The target was an ANTAR domain-containing protein from Paraburkholderia, with this sequence: MTETTVTRKSKWRSRNSKASRARERYIERLEQKQAKGRVIQQATRIVMDSRGMSEEDAYQLLRTQAMLKREQIETVAGEIVKAHETLSF

The starting binder was a nanobody, numbered here straight along its chain: EVQLVESGGGLVQAGGSLRLSCVASGINADLLFMAWYRQPPGNERDWVATIGPSGINYADSVKGRFTVSRDNAKNTLYLQMNSLEPEDTATYYCWDILRNIWGQGTLVTVSS

Predicted starting complex, target first:
């Protein structure tokens, strides 16, 4: 009973570690995707409110800036959000 | 690089009109995303109007009195200002939003 029990717990722990790592990577990807969407929405709203722009034009501004700078749109958005938070004191 | 030069400012009586120009120059100059701002004496810059691909938006304080237009052939943005009031007194700036480039400004003084 003791050897079999120890062996099952060891295999169970090993199998659970692989499944846990796979789920952790999946959860990380979902969180990153949601975070990218949130920062883009935040930047779009900042541009709409501070620059008198429609939602469509604000988003197109982000896309165009990203293309010209050869950056991801979430990077451009993040810079806008960070600059807005710094100046909001 | 892109440069913006405003002109057309001056002294005008209340109820009068002025037309401001903003000429864009430089290798990559265009007028895709542009705005007019104004800075009253001793105050912060205030948004006046924005023009983008889908349309034009105006601040409530100028709607119906001010009109933005562009002439892409001349790389020029215009601000037509009608029914001017003393509260419109300010230095007016054009802004290339995409490139974050400001002009030097042109002073508009509206006397009563």

Every structure and every mutation's effect was inferred by computation, and none was measured.

The first step, L98M in the binder's CDR3, was predicted to hurt binding. The leucine had nestled against target L61, T64, Q65 and L68, with its backbone hydrogen-bonded to Q65. With methionine, no reliable bound arrangement emerged, suggesting that this helical patch preferred a compact, branched side chain.

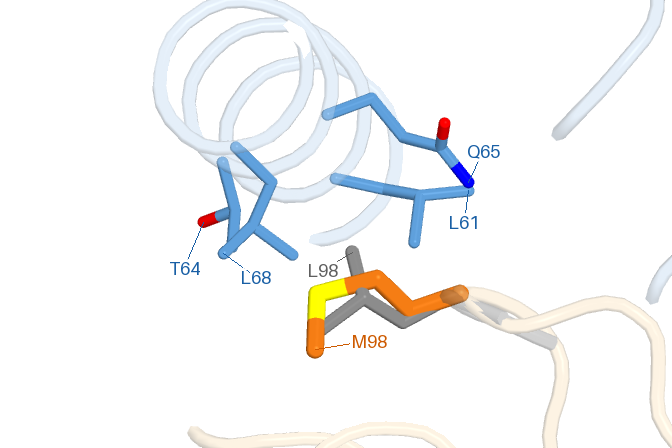
L98M is shown with the old side chain in gray, the new one in orange, and target L61, T64, Q65 and L68 in blue. Here and below, any dashes link polar atoms that lie close in one sampled model; a bond that most other predictions lack is treated as absent in the text.

With T50S in CDR2, the binder was expected to hold the target just as tightly. Serine, like threonine, hydrogen-bonded to the backbone of target R51 and lay against target G52, so the methyl group seemed dispensable. The starting sequence remained the working design.

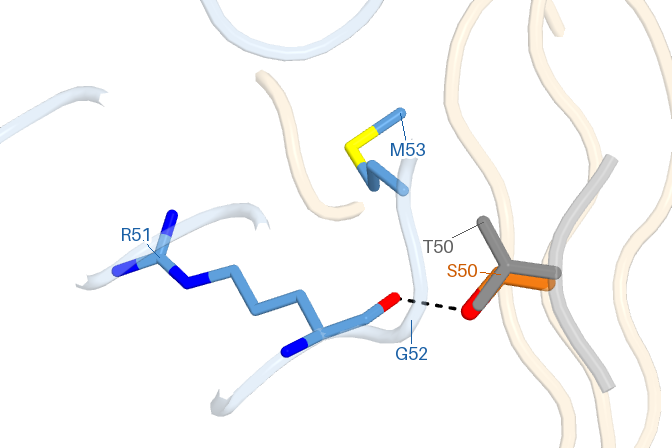
T50S is shown beside target R51, G52 and M53.

The W95D variant, altered in CDR3, outperformed the working design in predicted binding. Tryptophan had rested against target R51, whereas aspartate formed a salt bridge with it, and binder N100 gained a hydrogen bond to the same arginine. Pairing that positive charge plausibly helped, and W95D was carried forward.

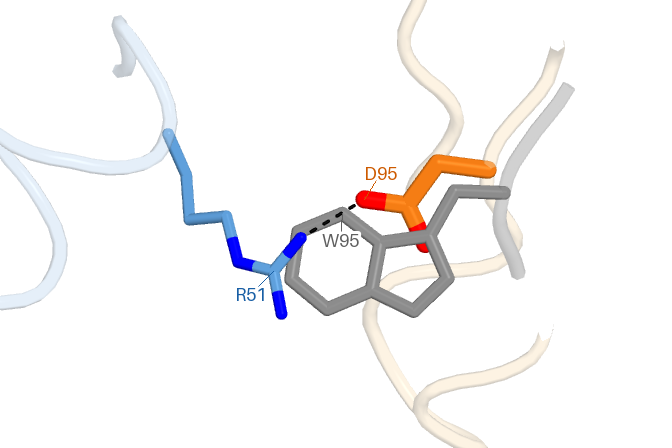
W95D is shown with target R51.

The N100R mutation, also in CDR3, was computed to be neutral. The hydrogen bond to target R51 disappeared, and the new arginine only grazed target Q65. That bond apparently mattered little, though asparagine stayed.

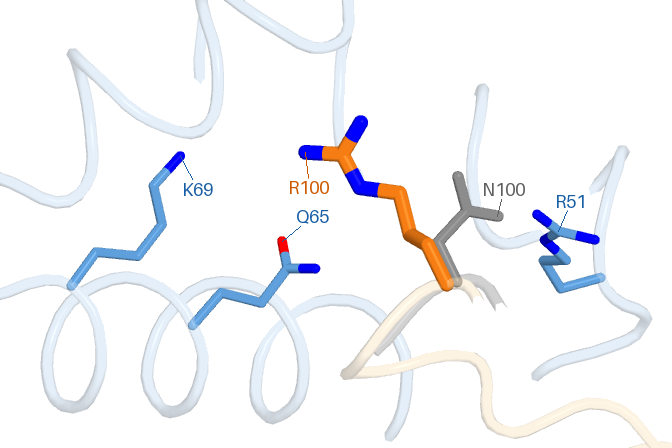
N100R is shown near target R51, Q65 and K69.

With P53A in CDR2, the modelled binder held on less tightly. Proline's packing against target D57 gave way to a backbone hydrogen bond, and binder S54 lost its hydrogen bond to target S54. The rigid ring may have helped shape the loop, and proline was retained.

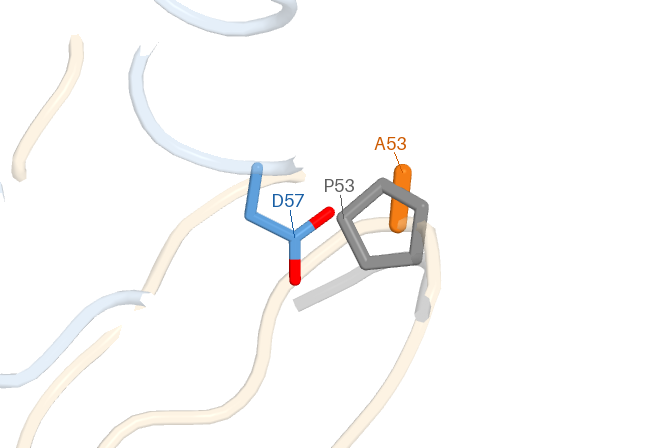
P53A is shown with target D57.

Next came T50S and G55A together in CDR2, and this variant surpassed the working design in predicted binding. Binder S50 kept the backbone bond to target R51 and the contact with target G52, but lost threonine's contact with target M53. Where glycine had scarcely reached target D57, the A55 backbone now hydrogen-bonded to it, although the bond between binder S54 and target S54 was lost. The earlier neutrality of T50S hinted that alanine contributed, but G55A was never tried alone. Both mutations were kept.

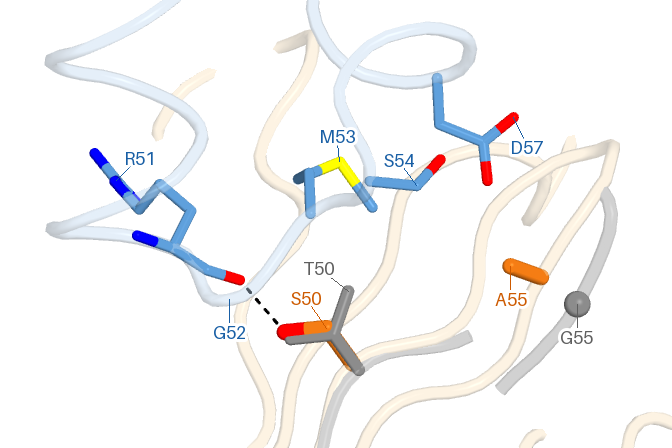
T50S and G55A are shown among target R51, G52, M53, S54 and D57.

Back in CDR3, the D95F mutation was predicted to help binding. Phenylalanine traded the salt bridge for packing against target R51, and the binder's framework Y37 gained a hydrogen bond to that arginine. Binder N100 lost its own bond to R51, and binder S50 drew away from target G52. An aromatic ring can lie along an arginine side chain, and this one perhaps fitted better than the bulkier original tryptophan. F95 joined the working design.

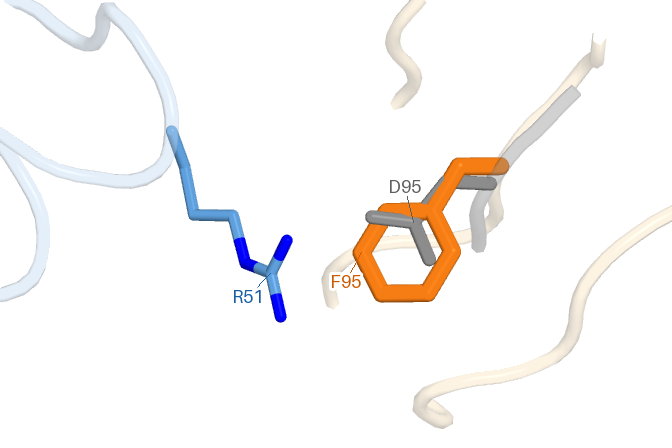
D95F is shown with target R51.

With G52Y in the binder's CDR2, the computed grip on the target weakened. Glycine had only skirted target M53 and D57, while tyrosine pressed against target R51 and M53 and hydrogen-bonded to the R51 backbone. Binder F33 and R99 also gained contacts with target D57 and L68, respectively. However, binder Y37 lost its hydrogen bonds to target S50 and R51, and binder W47 lost its packing against R51. The large ring probably disturbed these framework contacts, and glycine stayed.

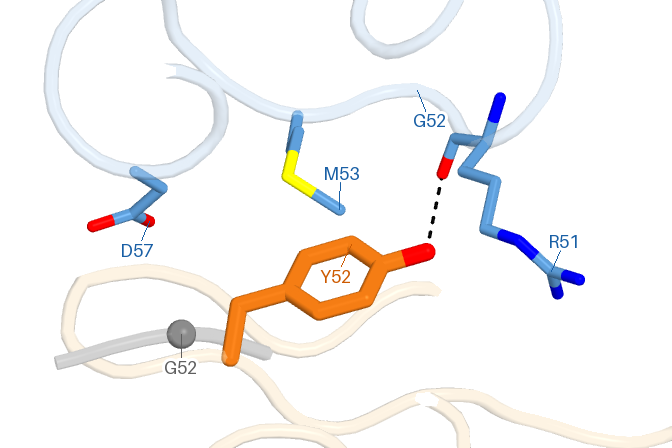
G52Y is shown beside target R51, G52, M53 and D57.

The S54H variant, in the same binder loop, paralleled the working design in predicted binding. Serine had hydrogen-bonded to target D57 through both side chain and backbone. Histidine did likewise, added bonds to target E56 and Q60, and leaned against E56 and D57. The richer contacts did not explain the unchanged result, and serine remained.

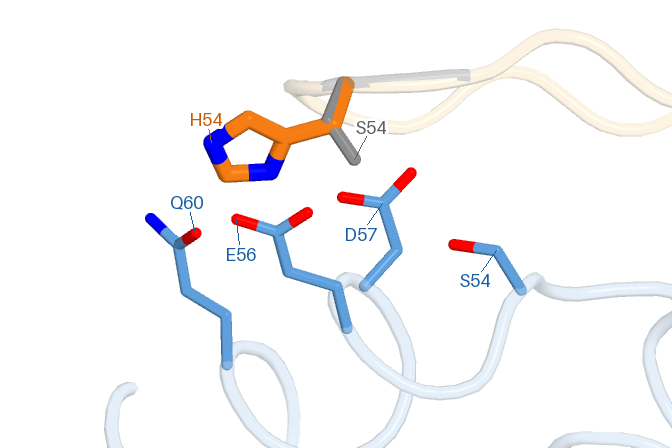
S54H is shown with target S54, E56, D57 and Q60.

The I97M mutation in CDR3 impaired modelled binding. Methionine touched target R51, M53 and L61 just as isoleucine had, and added a backbone hydrogen bond to target Q65. The contacts gave no clear reason for the decline, though a more flexible chain may have cost more to hold in place. Isoleucine was kept.

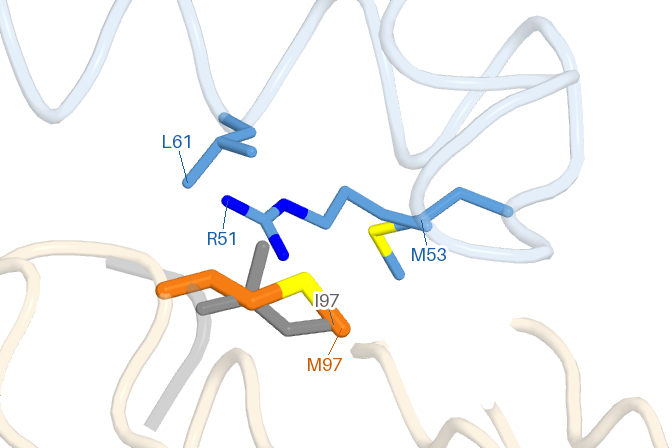
I97M is shown against target R51, M53 and L61.

With F33W in CDR1, the binder was predicted to bind about as tightly as before. Either ring covered target M53, Q60, L61 and T64. Tryptophan added a hydrogen bond to the backbone of target D57, and binder S50 regained contact with target G52. The site seemed to accept a larger aromatic without rewarding it, and F33 stayed.

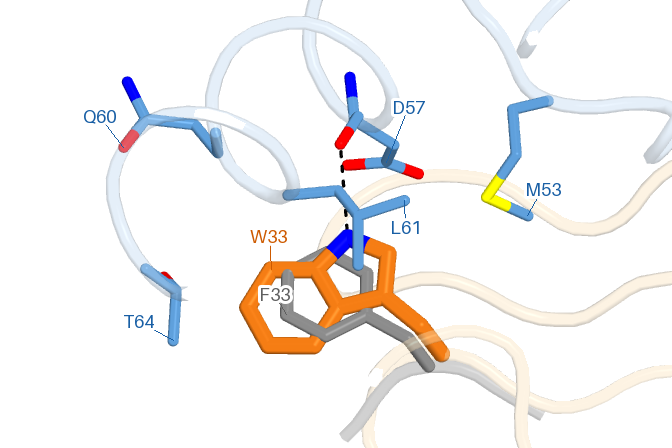
F33W is shown with target M53, D57, Q60, L61 and T64.

The binder's G52A variant matched the working design in computed binding. Alanine settled against target D57, which glycine had merely brushed. Binder P53 shifted from D57 to target Q60, and binder A55 lost its backbone bond to D57. The loop apparently absorbed a methyl group more easily than a tyrosine ring, but the mutation was not adopted.

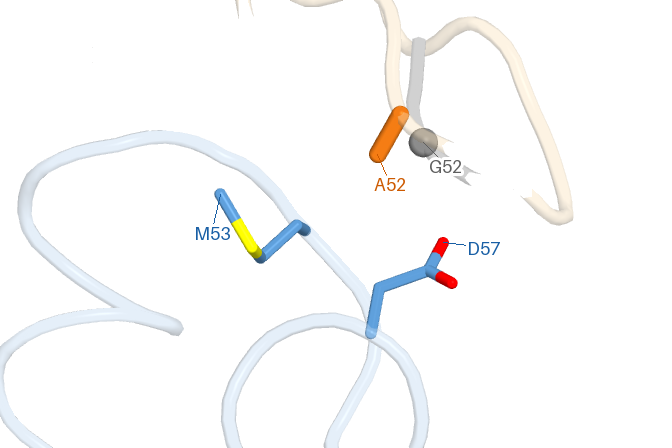
G52A is shown beside target M53 and D57.

The A55S mutation in CDR2 was neutral for predicted binding. Serine preserved the backbone bond to target D57 and added hydrogen bonds to target S54 and D57. These may only have replaced bonds to water, and alanine remained.

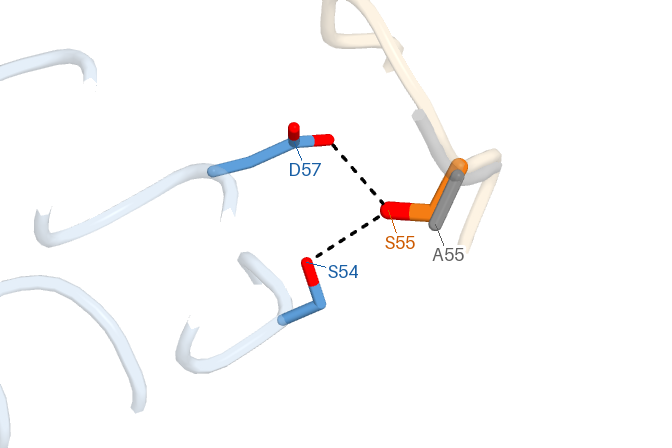
A55S is shown with target S54 and D57.

With N57Q, further along CDR2, the expected affinity was about the same. Asparagine had hydrogen-bonded to the backbone of target G52, whereas the longer glutamine simply lay against that residue. Either contact seemed adequate, and N57 stayed.

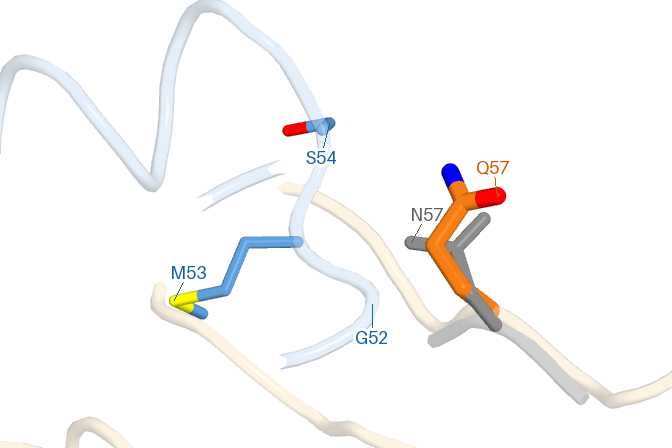
N57Q is shown near target G52, M53 and S54.

The variant combining S54K in CDR2 with L98Y in CDR3 fell far below the working design in predicted binding. Lysine lost serine's side-chain bond to target D57 but kept the backbone bond, lay along target E56 and D57, and formed a salt bridge with E56. Tyrosine preserved leucine's contacts with target L61, T64, Q65 and L68, and binder S50 touched target G52 again. Nothing in these contacts explained so large a drop. The L98M result cast suspicion on position 98, but neither mutation was isolated, and both were discarded.

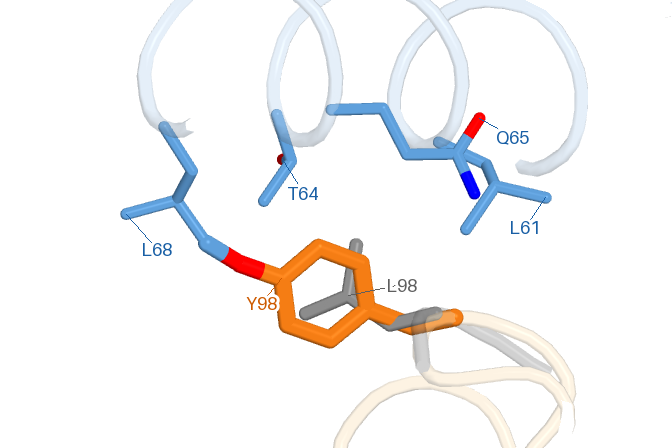
L98Y is shown against target L61, T64, Q65 and L68.

Pairing N57Q with N100S was computed to be neutral. Glutamine again exchanged the hydrogen bond to target G52 for simple contact. Binder N100 had by now only skimmed target R51 and Q65, and serine made no lasting contact, so there was probably little to lose. The working design stood.

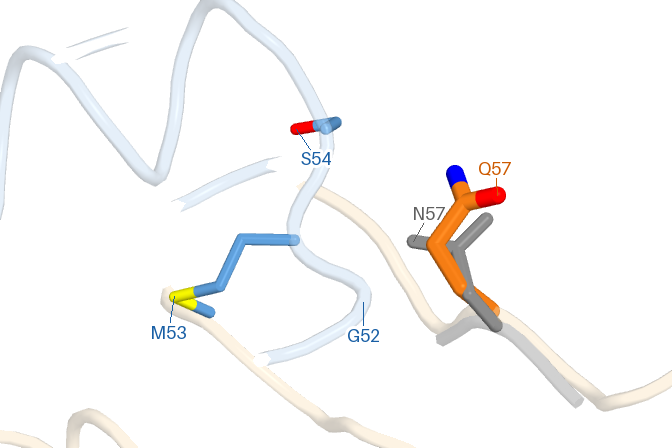
N57Q is shown with target G52, M53 and S54.

With N57L and F95P together, the binder was predicted to bind far less tightly. Leucine gave up the bond to the backbone of target G52 and rested on target M53 and S54, while binder S54 gained contact with target E56. Proline lost the ring's packing against target R51 and found no stable partner. It may also have distorted the base of CDR3, though this step could not separate the two mutations. Neither was kept.

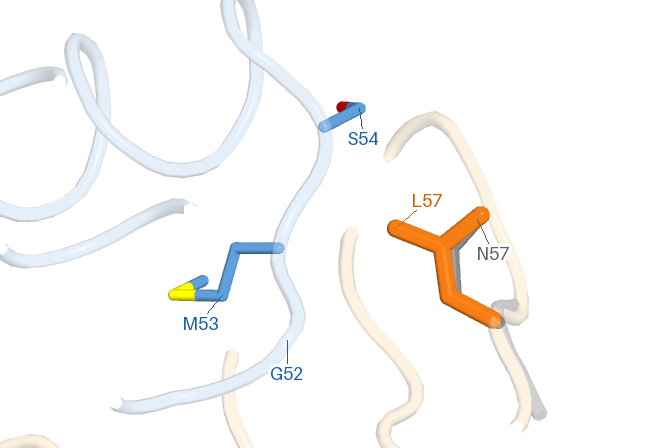
N57L is shown beside target G52, M53 and S54.

The best design overall therefore differed from the start by T50S, G55A and W95F. Its predicted binding was far better than the starting design's, with moderate confidence in the modelled interface.

Its sequence was: EVQLVESGGGLVQAGGSLRLSCVASGINADLLFMAWYRQPPGNERDWVASIGPSAINYADSVKGRFTVSRDNAKNTLYLQMNSLEPEDTATYYCFDILRNIWGQGTLVTVSS

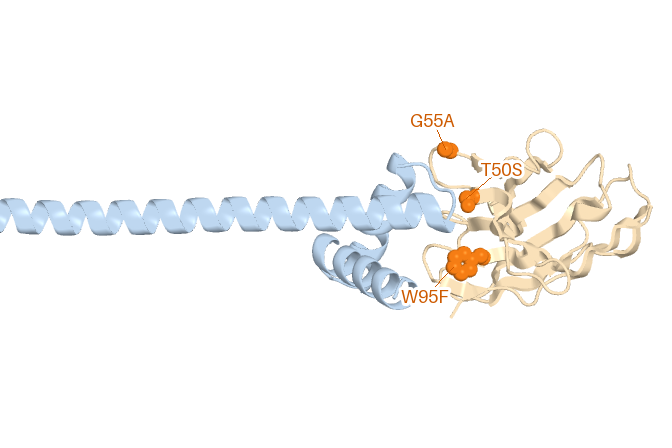
The whole final complex is shown with the target in pale blue, the binder in pale orange, and the side chains that differ from the start as orange spheres.

Taken together, the predictions favored a binder that surrounded target R51. Phenylalanine was the best residue tried at binder position 95, supported by the framework aromatics Y37 and W47 and a small hydroxyl side chain at position 50. Across target M53 and the helical face from Q60 to L68, they favored an aromatic ring at binder position 33 and the branched hydrophobic residues I97 and L98. Near target D57, they favored a compact CDR2, with glycine or alanine at 52, proline at 53, serine or histidine at 54, and alanine or serine at 55. An amide at binder position 57 suited target G52, while position 100 was tolerant.

The predictions argued against methionine at binder positions 97 and 98, a bulky ring at 52, and alanine at 53, and most strongly against S54K with L98Y and N57L with F95P. Extra hydrogen bonds repeatedly brought no predicted gain, so a close fit around the target's arginine and its neighboring helix seemed to matter more.